How do you get a small helical protein to grip a surface that is partly greasy and partly charged? That was the problem posed by our target, a nitrogen fixation protein from Nitrobacteraceae. The site mixed leucines, valines and phenylalanines with arginines and polar loops, so a partner had to bury the former while satisfying the latter.

Here is the target: MAANSKAGHKLCPSARCAPGSLLLGVVQSTGTVDFLAAPLAVTERFSELAHQGRMPEARFRFSAPCLRSACTKWQGGCGVAERASALALQHDLQADPGNIPDCAIRTRCQWHAEHGAEICVACRWVITERATTADG

And here is the starting minibinder, 79 residues long: SYEDLERRIRGSAAAVERLTAREGKPEEEFQNLFLILVLMYEVLKKYPPDEPVVKRLVKILNIVDSKLTKEFEKFKASQ

Folding the sequences together gives this model.
């Protein structure tokens, strides 16, 4: 039985705003996330300023290490990823190369590891504030 | 260059602040883009980048500047 270092390097693509997390994108007025060409490491100043307004998890998308079973949303796999899959069905999204956004963290993404490319079509529709506060 | 990128980021942020003070508070989306500029400046100052990182930051800045211009035009049209 080996302590698998792979489990420690997967990333959550829908994390909270905190110093050391990665800014992935910004929520647009259309209700979808526009992803940056590269992630930006969140600084203490950014976090402080973002928290002075409306909840930053409703305005931006962040990435941080996936805690797996230590995450409150873990249900044998990522529960938030299951909700994202439901968004794909709700919006009748098709997984094809033209609909999958460029993603700076795809190779390390826990959601992609669990579901493959089909979850990526829904990713821009996920608003972290709603996904993390929705208990149903 | 690093110096040119820093100047552009500061310029864009200063322009946003001047427009906000003069024209009133724009939509939240405009403020979110401003916070991205703040973060870019913070990252640039704290972790001086090599050439590949500078190129990536320039790509982000170009998109942000374009979006800020678009959002400001929408705001002016709604006055």
């Amino acid at each position: 039985m080996a302590a698998n270092s792979k489990a420690g390097h997967k990333l959550c693509p829908s994390a909270r705003c905190a110093p050391g997390s990665l800014l992935l994108g910004v929520v647009q007025s259309t209700g979808t996330v526009d992803f940056l060409a590269a992630p930006l490491a969140v600084t203490e100043r950014f976090s402080e300023l973002a928290h002075q307004g409306r909840m930053p998890e409703a305005r931006f998308r962040f990435s941080a290490p996936c805690l797996r079973s230590a995450c409150t949303k873990w249900q044998g796999g990522c529960g938030v990823a299951e909700r994202a899959s439901a968004l794909a069905l709700q919006h009748d999204l098709q997984a094809d190369p033209g609909n999958i956004p460029d993603c700076a963290i795809r190779t390390r993404c826990q959601w992609h590891a669990e579901h493959g490319a089909e979850i990526c079509v829904a990713c821009r529709w996920v608003i972290t504030e709603r996904a993390t506060t929705a208990d149903g | 260059s690093y110096e040119d990128l820093e100047r552009r980021i500061r310029g864009s942020a200063a322009a946003v602040e001047r427009l906000t003070a003069r024209e009133g508070k724009p939509e939240e989306e405009f403020q979110n883009l401003f916070l991205i500029l703040v973060l870019m400046y913070e990252v640039l100052k704290k972790y001086p980048p090599d050439e590949p990182v500078v190129k990536r930051l320039v790509k982000i800045l170009n998109i942000v500047d374009s979006k800020l211009t678009k959002e400001f035009e929408k705001f002016k049209a709604s006055q």

Every structure and every effect on binding that I will describe was computed, and none was measured. In each round, a script made one substitution in the parent, the best design up to that point.

We began with M40Y, in the binder's second helix, where methionine just grazed target L40. If this substitution were made, the prediction ran, binding would be compromised. Tyrosine settled against target L40 and binder I36 reached target L23, but the pose shifted, weakening the hold of binder E29 on target S29. The ring apparently fitted at its neighbors' expense.

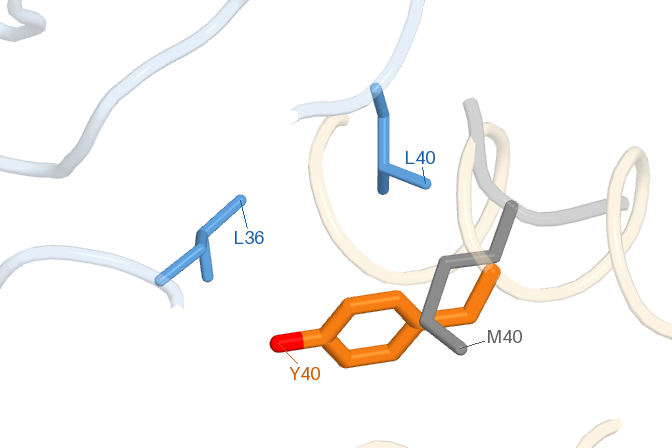
M40Y near target L36 and L40, with the old side chain gray, the new one orange and target residues blue. Throughout, dashed lines are the polar contacts of just the one model drawn; some don't hold up in repeat predictions, and the text doesn't count them.

Next came E42L, on the same helix. The glutamate hydrogen-bonded to target T43 and lay against T43 and R45. In this variant, predicted recognition was far poorer. Leucine touched target R45 and F46 but could not make the hydrogen bond, and binder L35 lost target F46, L49 and A50. A polar anchor may have kept the helix seated.

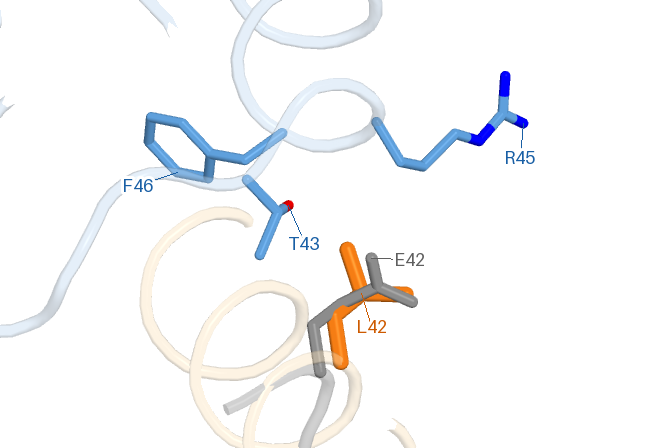
E42L with target T43, R45 and F46.

N32W replaced a second-helix asparagine that hydrogen-bonded to target R59 and nestled against R59 and F60. For this binder, modelled association was strongly disfavored relative to the parent. No reliable pose emerged, perhaps because the indole could neither fit nor reproduce the amide's bond.

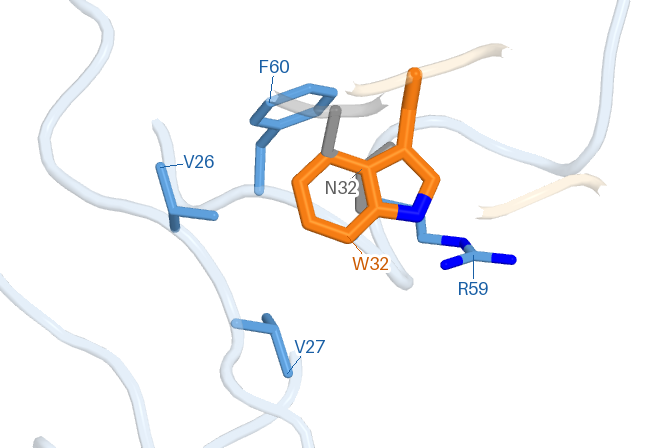
N32W with target V26, V27, R59 and F60.

What about V38W, where a second-helix valine only brushed target R45 and L49? With this substitution, binding would probably be badly compromised. Tryptophan engaged both residues, but binder E42 no longer lay against R45, suggesting that the ring disturbed an existing contact.

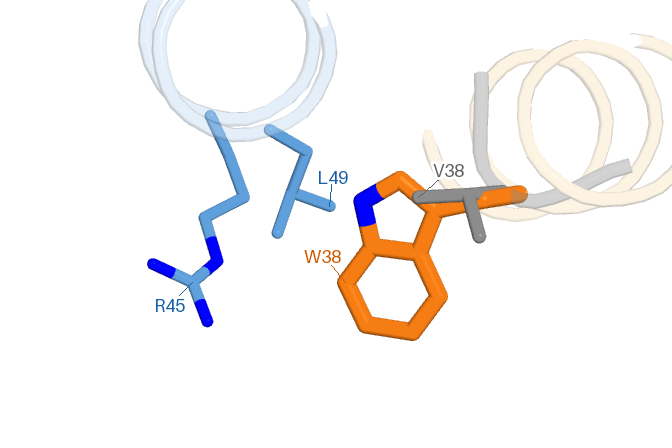
V38W with target R45 and L49.

I36D changed a second-helix isoleucine resting on target V26 and F60. Predicted recognition was much poorer, with no dependable pose. Burying a carboxylate against nonpolar side chains strips away its water without compensation, the likely trouble here.

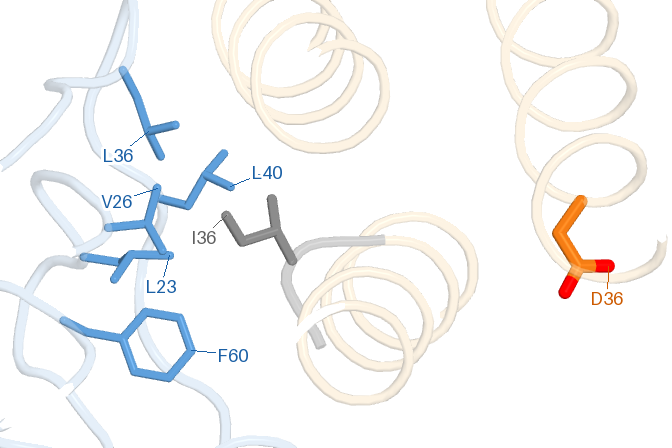
I36D, overlaid on the parent's pose, with target L23, V26, L36, L40 and F60.

A15F took us to the first helix, where alanine made no consistent contact with the target. For this binder, computed association was strongly favored over the parent. The phenylalanine had no consistent contact either, although binder I36 gained target L23. The contacts did not really explain so large an effect. A15F became the parent.

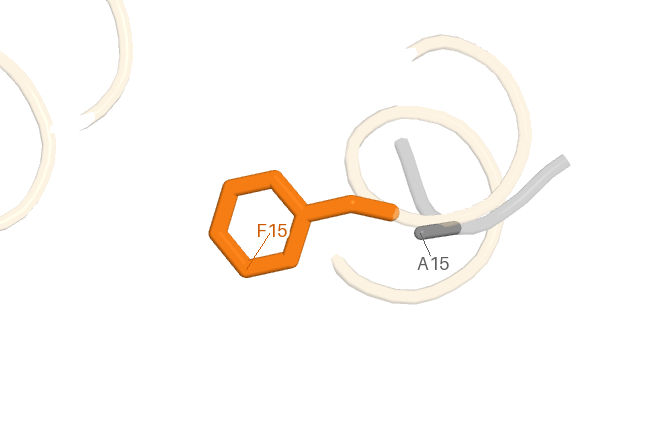
A15F, with no target residue close enough to draw.

On that background came V38F, with the valine now leaning on target R45. If it were made, binding would probably be severely compromised. Phenylalanine reached target R45 and L49, while binder I36 lost target L23. As with tryptophan, I would infer that a ring was too bulky here.

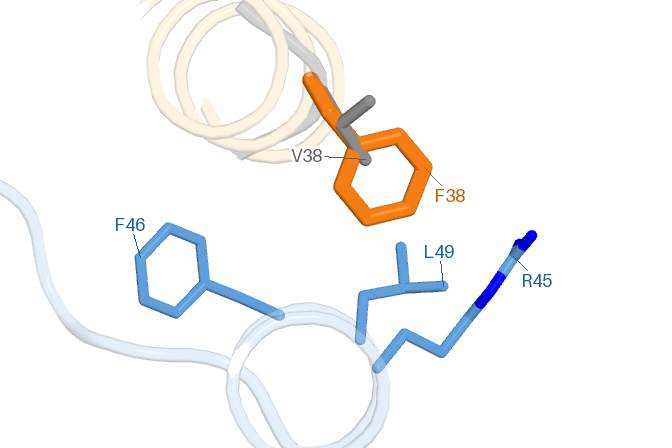
V38F with target R45, F46 and L49.

N32R revisited the asparagine, which in this parent touched target V26 and F60 and still bonded to R59. Modelled recognition was far poorer, and no trustworthy pose was found. A long, positive side chain presumably suited neither the space nor the neighboring target arginine.

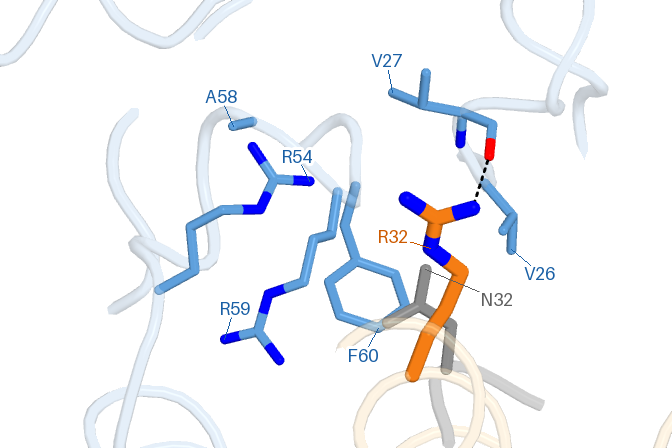
N32R with target V26, R54, R59 and F60.

In the third helix, I60V shortened an isoleucine lying across target L36, A38 and L40. Predicted association was disfavored relative to the parent. Valine touched target L36 and A37 but missed A38 and L40, and binder E29 and I36 also lost some packing. The missing carbon seemingly provided useful reach.

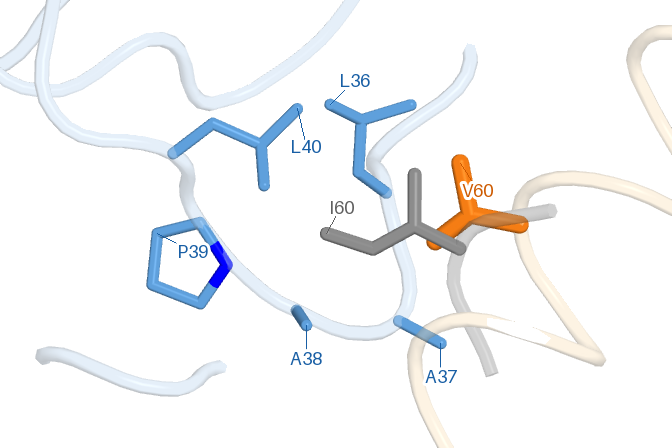
I60V with target L36, A37, A38 and L40.

I60L kept the size of that same isoleucine and moved its branch. With this substitution, binding would probably be greatly compromised. Leucine held no lasting contact with the target. Taken with valine, this suggested that both length and branching mattered.

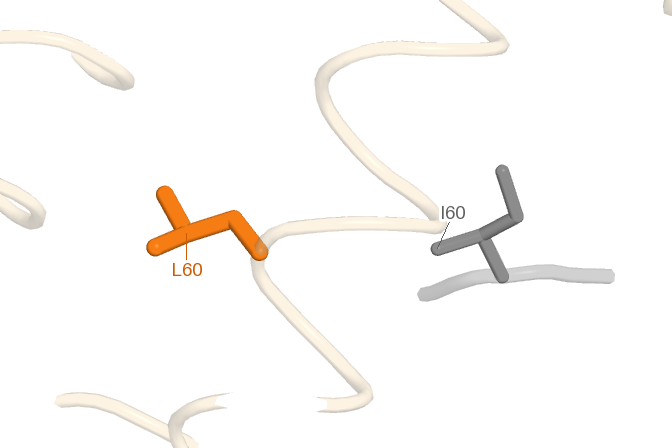
I60L, with the parent overlaid on the new pose and no target residue close enough to draw.

Nearby in the third helix, R56F replaced an arginine resting against target A38. In this variant, computed recognition was much poorer. The ring made no regular contact. A flexible, polar chain may have suited this loop better, though one lost contact hardly explained the size of the drop.

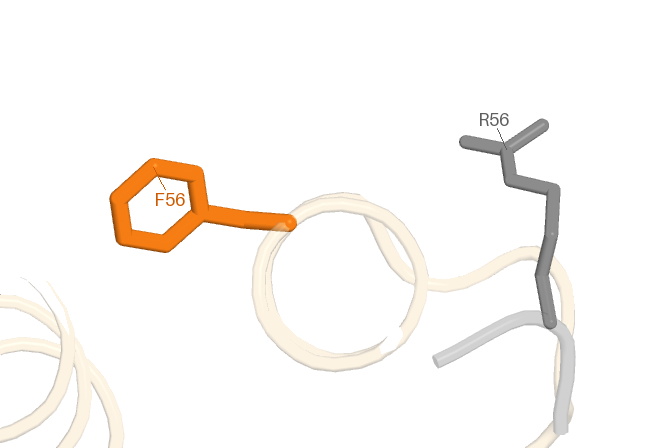
R56F, with the parent overlaid on the new pose and no target residue close enough to draw.

N32V put a similarly sized hydrocarbon in place of the asparagine bonded to target R59. Predicted association was heavily disfavored. Valine touched target R59 and F60 without a hydrogen bond, and binder E29 and I36 lost some packing. Tryptophan, arginine and valine all lacked a side-chain oxygen to accept that bond, a plausible common cause.

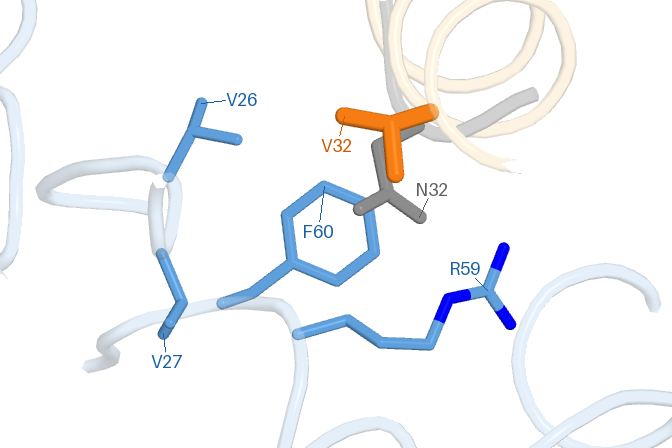
N32V with target V26, V27, R59 and F60.

L35K altered the second-helix leucine that sat among target F46, L49, A50 and F60. If it were made, binding would probably be badly compromised. The complex could not be placed with confidence, likely because this hydrophobic pocket offered nothing to a charged amine.

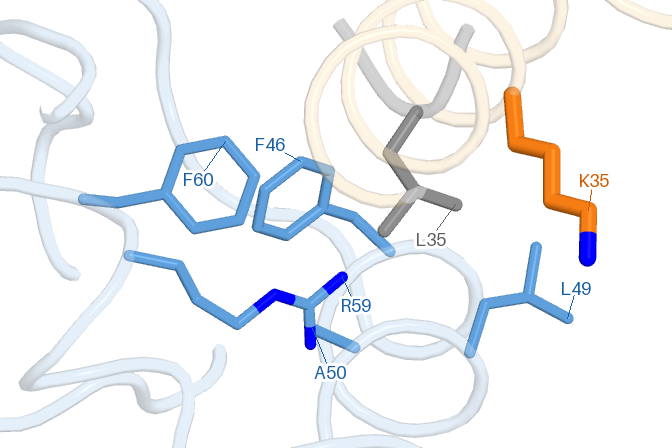
L35K, overlaid on the parent's pose, with target F46, L49, A50, R59 and F60.

Back in the first helix, S12N replaced a serine with no persistent target contact. In this variant, predicted recognition was better. Asparagine lay against target L36 and hydrogen-bonded to the backbone of A37 and A38, although binder I36 let go of target L23. The longer amide apparently reached backbone groups that serine could not. The parent now carried S12N+A15F.

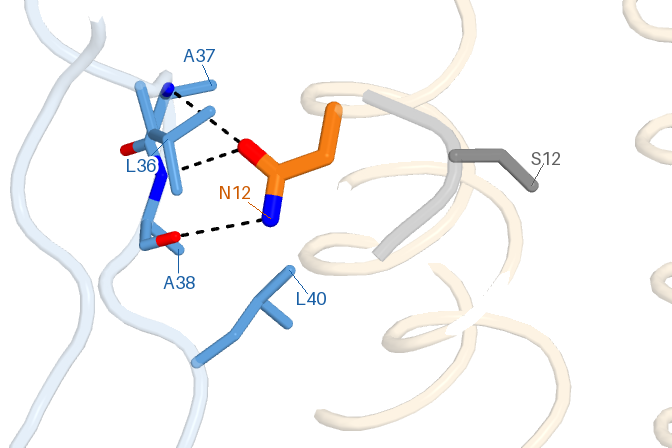
S12N, with the previous parent overlaid on the new pose, beside target L36, A37, A38 and L40.

L35M returned to the leucine in the pocket of target F46, L49, A50 and F60. Modelled association was on par with the parent, so leucine stayed. Methionine kept all those contacts. Set beside lysine, it suggested that the pocket demanded nonpolar character but allowed some freedom of shape.

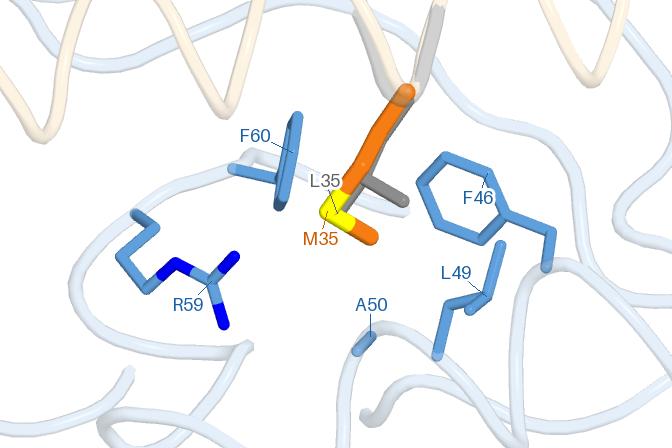
L35M with target F46, L49, A50, R59 and F60.

R8T shortened a first-helix arginine touching target A38. If it were made, binding would probably be essentially untouched. Threonine met the same alanine, so neither length nor charge seemed necessary. The parent kept its arginine.

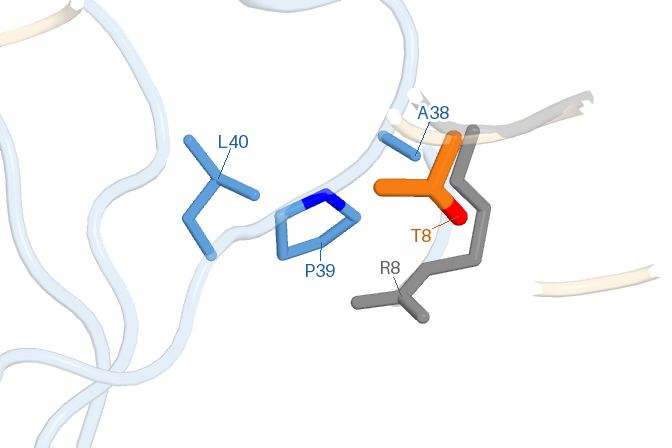
R8T with target A38, P39 and L40.

E29Y replaced a second-helix glutamate that lay against target Q28 and S29 and hydrogen-bonded to the serine's side chain and backbone. Predicted recognition was far poorer. Tyrosine only skimmed target V26 and V27, while binder P26 lost target S29 and binder I36 lost target L36. It seemed to have surrendered polar contacts without finding a good seat.

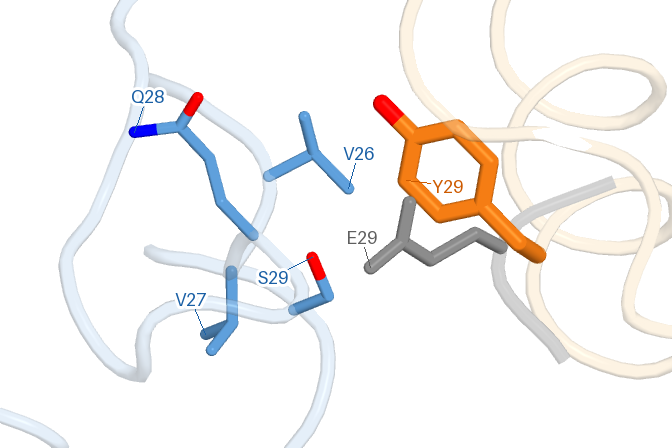
E29Y with target V26, V27, Q28 and S29.

E29F exchanged that same glutamate, with its bonds to target S29, for a ring without the hydroxyl. Computed association was on par with the parent, which we retained. Phenylalanine rested on target V26 and Q28. Packing could apparently stand in for the hydrogen bonds, so tyrosine's hydroxyl may have been what prevented a similar fit.

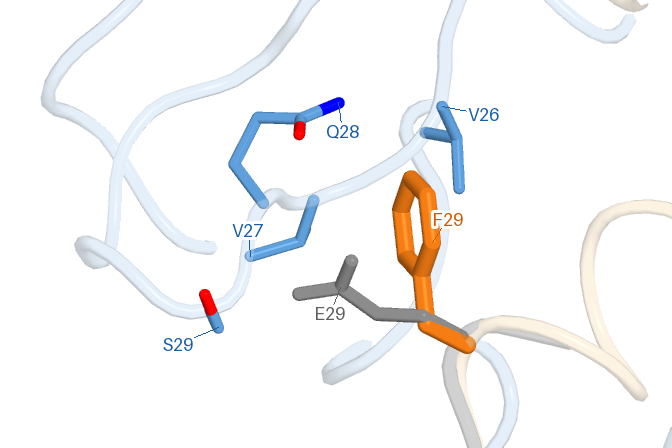
E29F with target V26, V27, Q28 and S29.

L19M changed a first-helix leucine in glancing contact with target V26, Q28 and D34. With this substitution, binding would probably be severely compromised. Methionine made no sustained contact, and binder N12 lost its packing against target L36. Leucine may have helped position the helix, though the contacts left that uncertain.

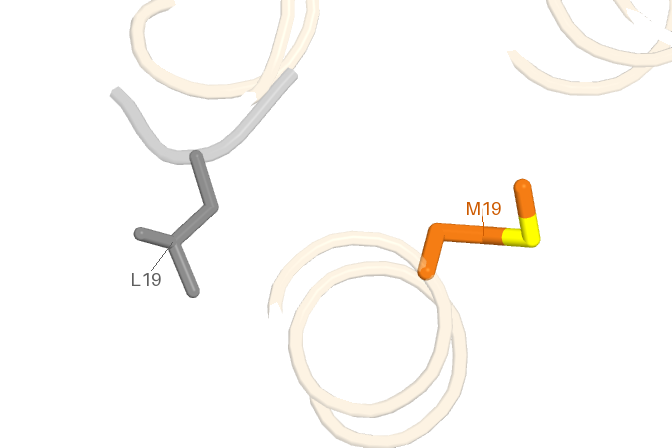
L19M, with the parent overlaid on the new pose and no target residue close enough to draw.

So the best design was S12N+A15F, predicted to bind far better than the start, with a confidently modelled interface.

Here is its sequence: SYEDLERRIRGNAAFVERLTAREGKPEEEFQNLFLILVLMYEVLKKYPPDEPVVKRLVKILNIVDSKLTKEFEKFKASQ

In this complex, binder F15 did lie against target V26, D34, F35 and L36, and binder R22 hydrogen-bonded to target Q28 and formed a salt bridge with D34.

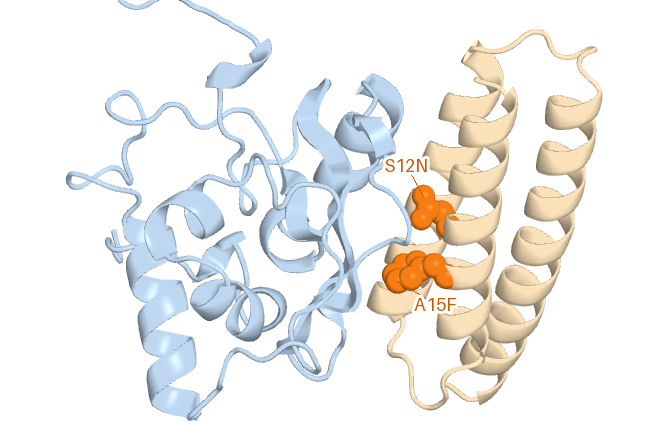
The whole final complex, with the target pale blue, the binder pale orange and the substituted side chains as orange spheres.

What, then, did this target want? The predictions favored a hydrophobic center on the binder's second helix: leucine or methionine at 35 for the pocket around target F46 and F60, isoleucine at 36 over target V26, and L39, never varied, against target L23 through F46. Around it they favored polar partners, with binder N32 bonding to target R59 and E42 to target T43, while the untested E28 paired with target R54 and R59. Position 29 accepted glutamate or phenylalanine.

On the first helix, they favored an amide at 12 for the target's loop backbone, phenylalanine at 15 and leucine at 19, with more latitude at 8. On the third, they favored keeping R56 and I60. And they argued against charge at binder positions 35 and 36, aromatic bulk at 38 and 40, tyrosine at 29, and giving up the hydrogen bonds at 32 and 42.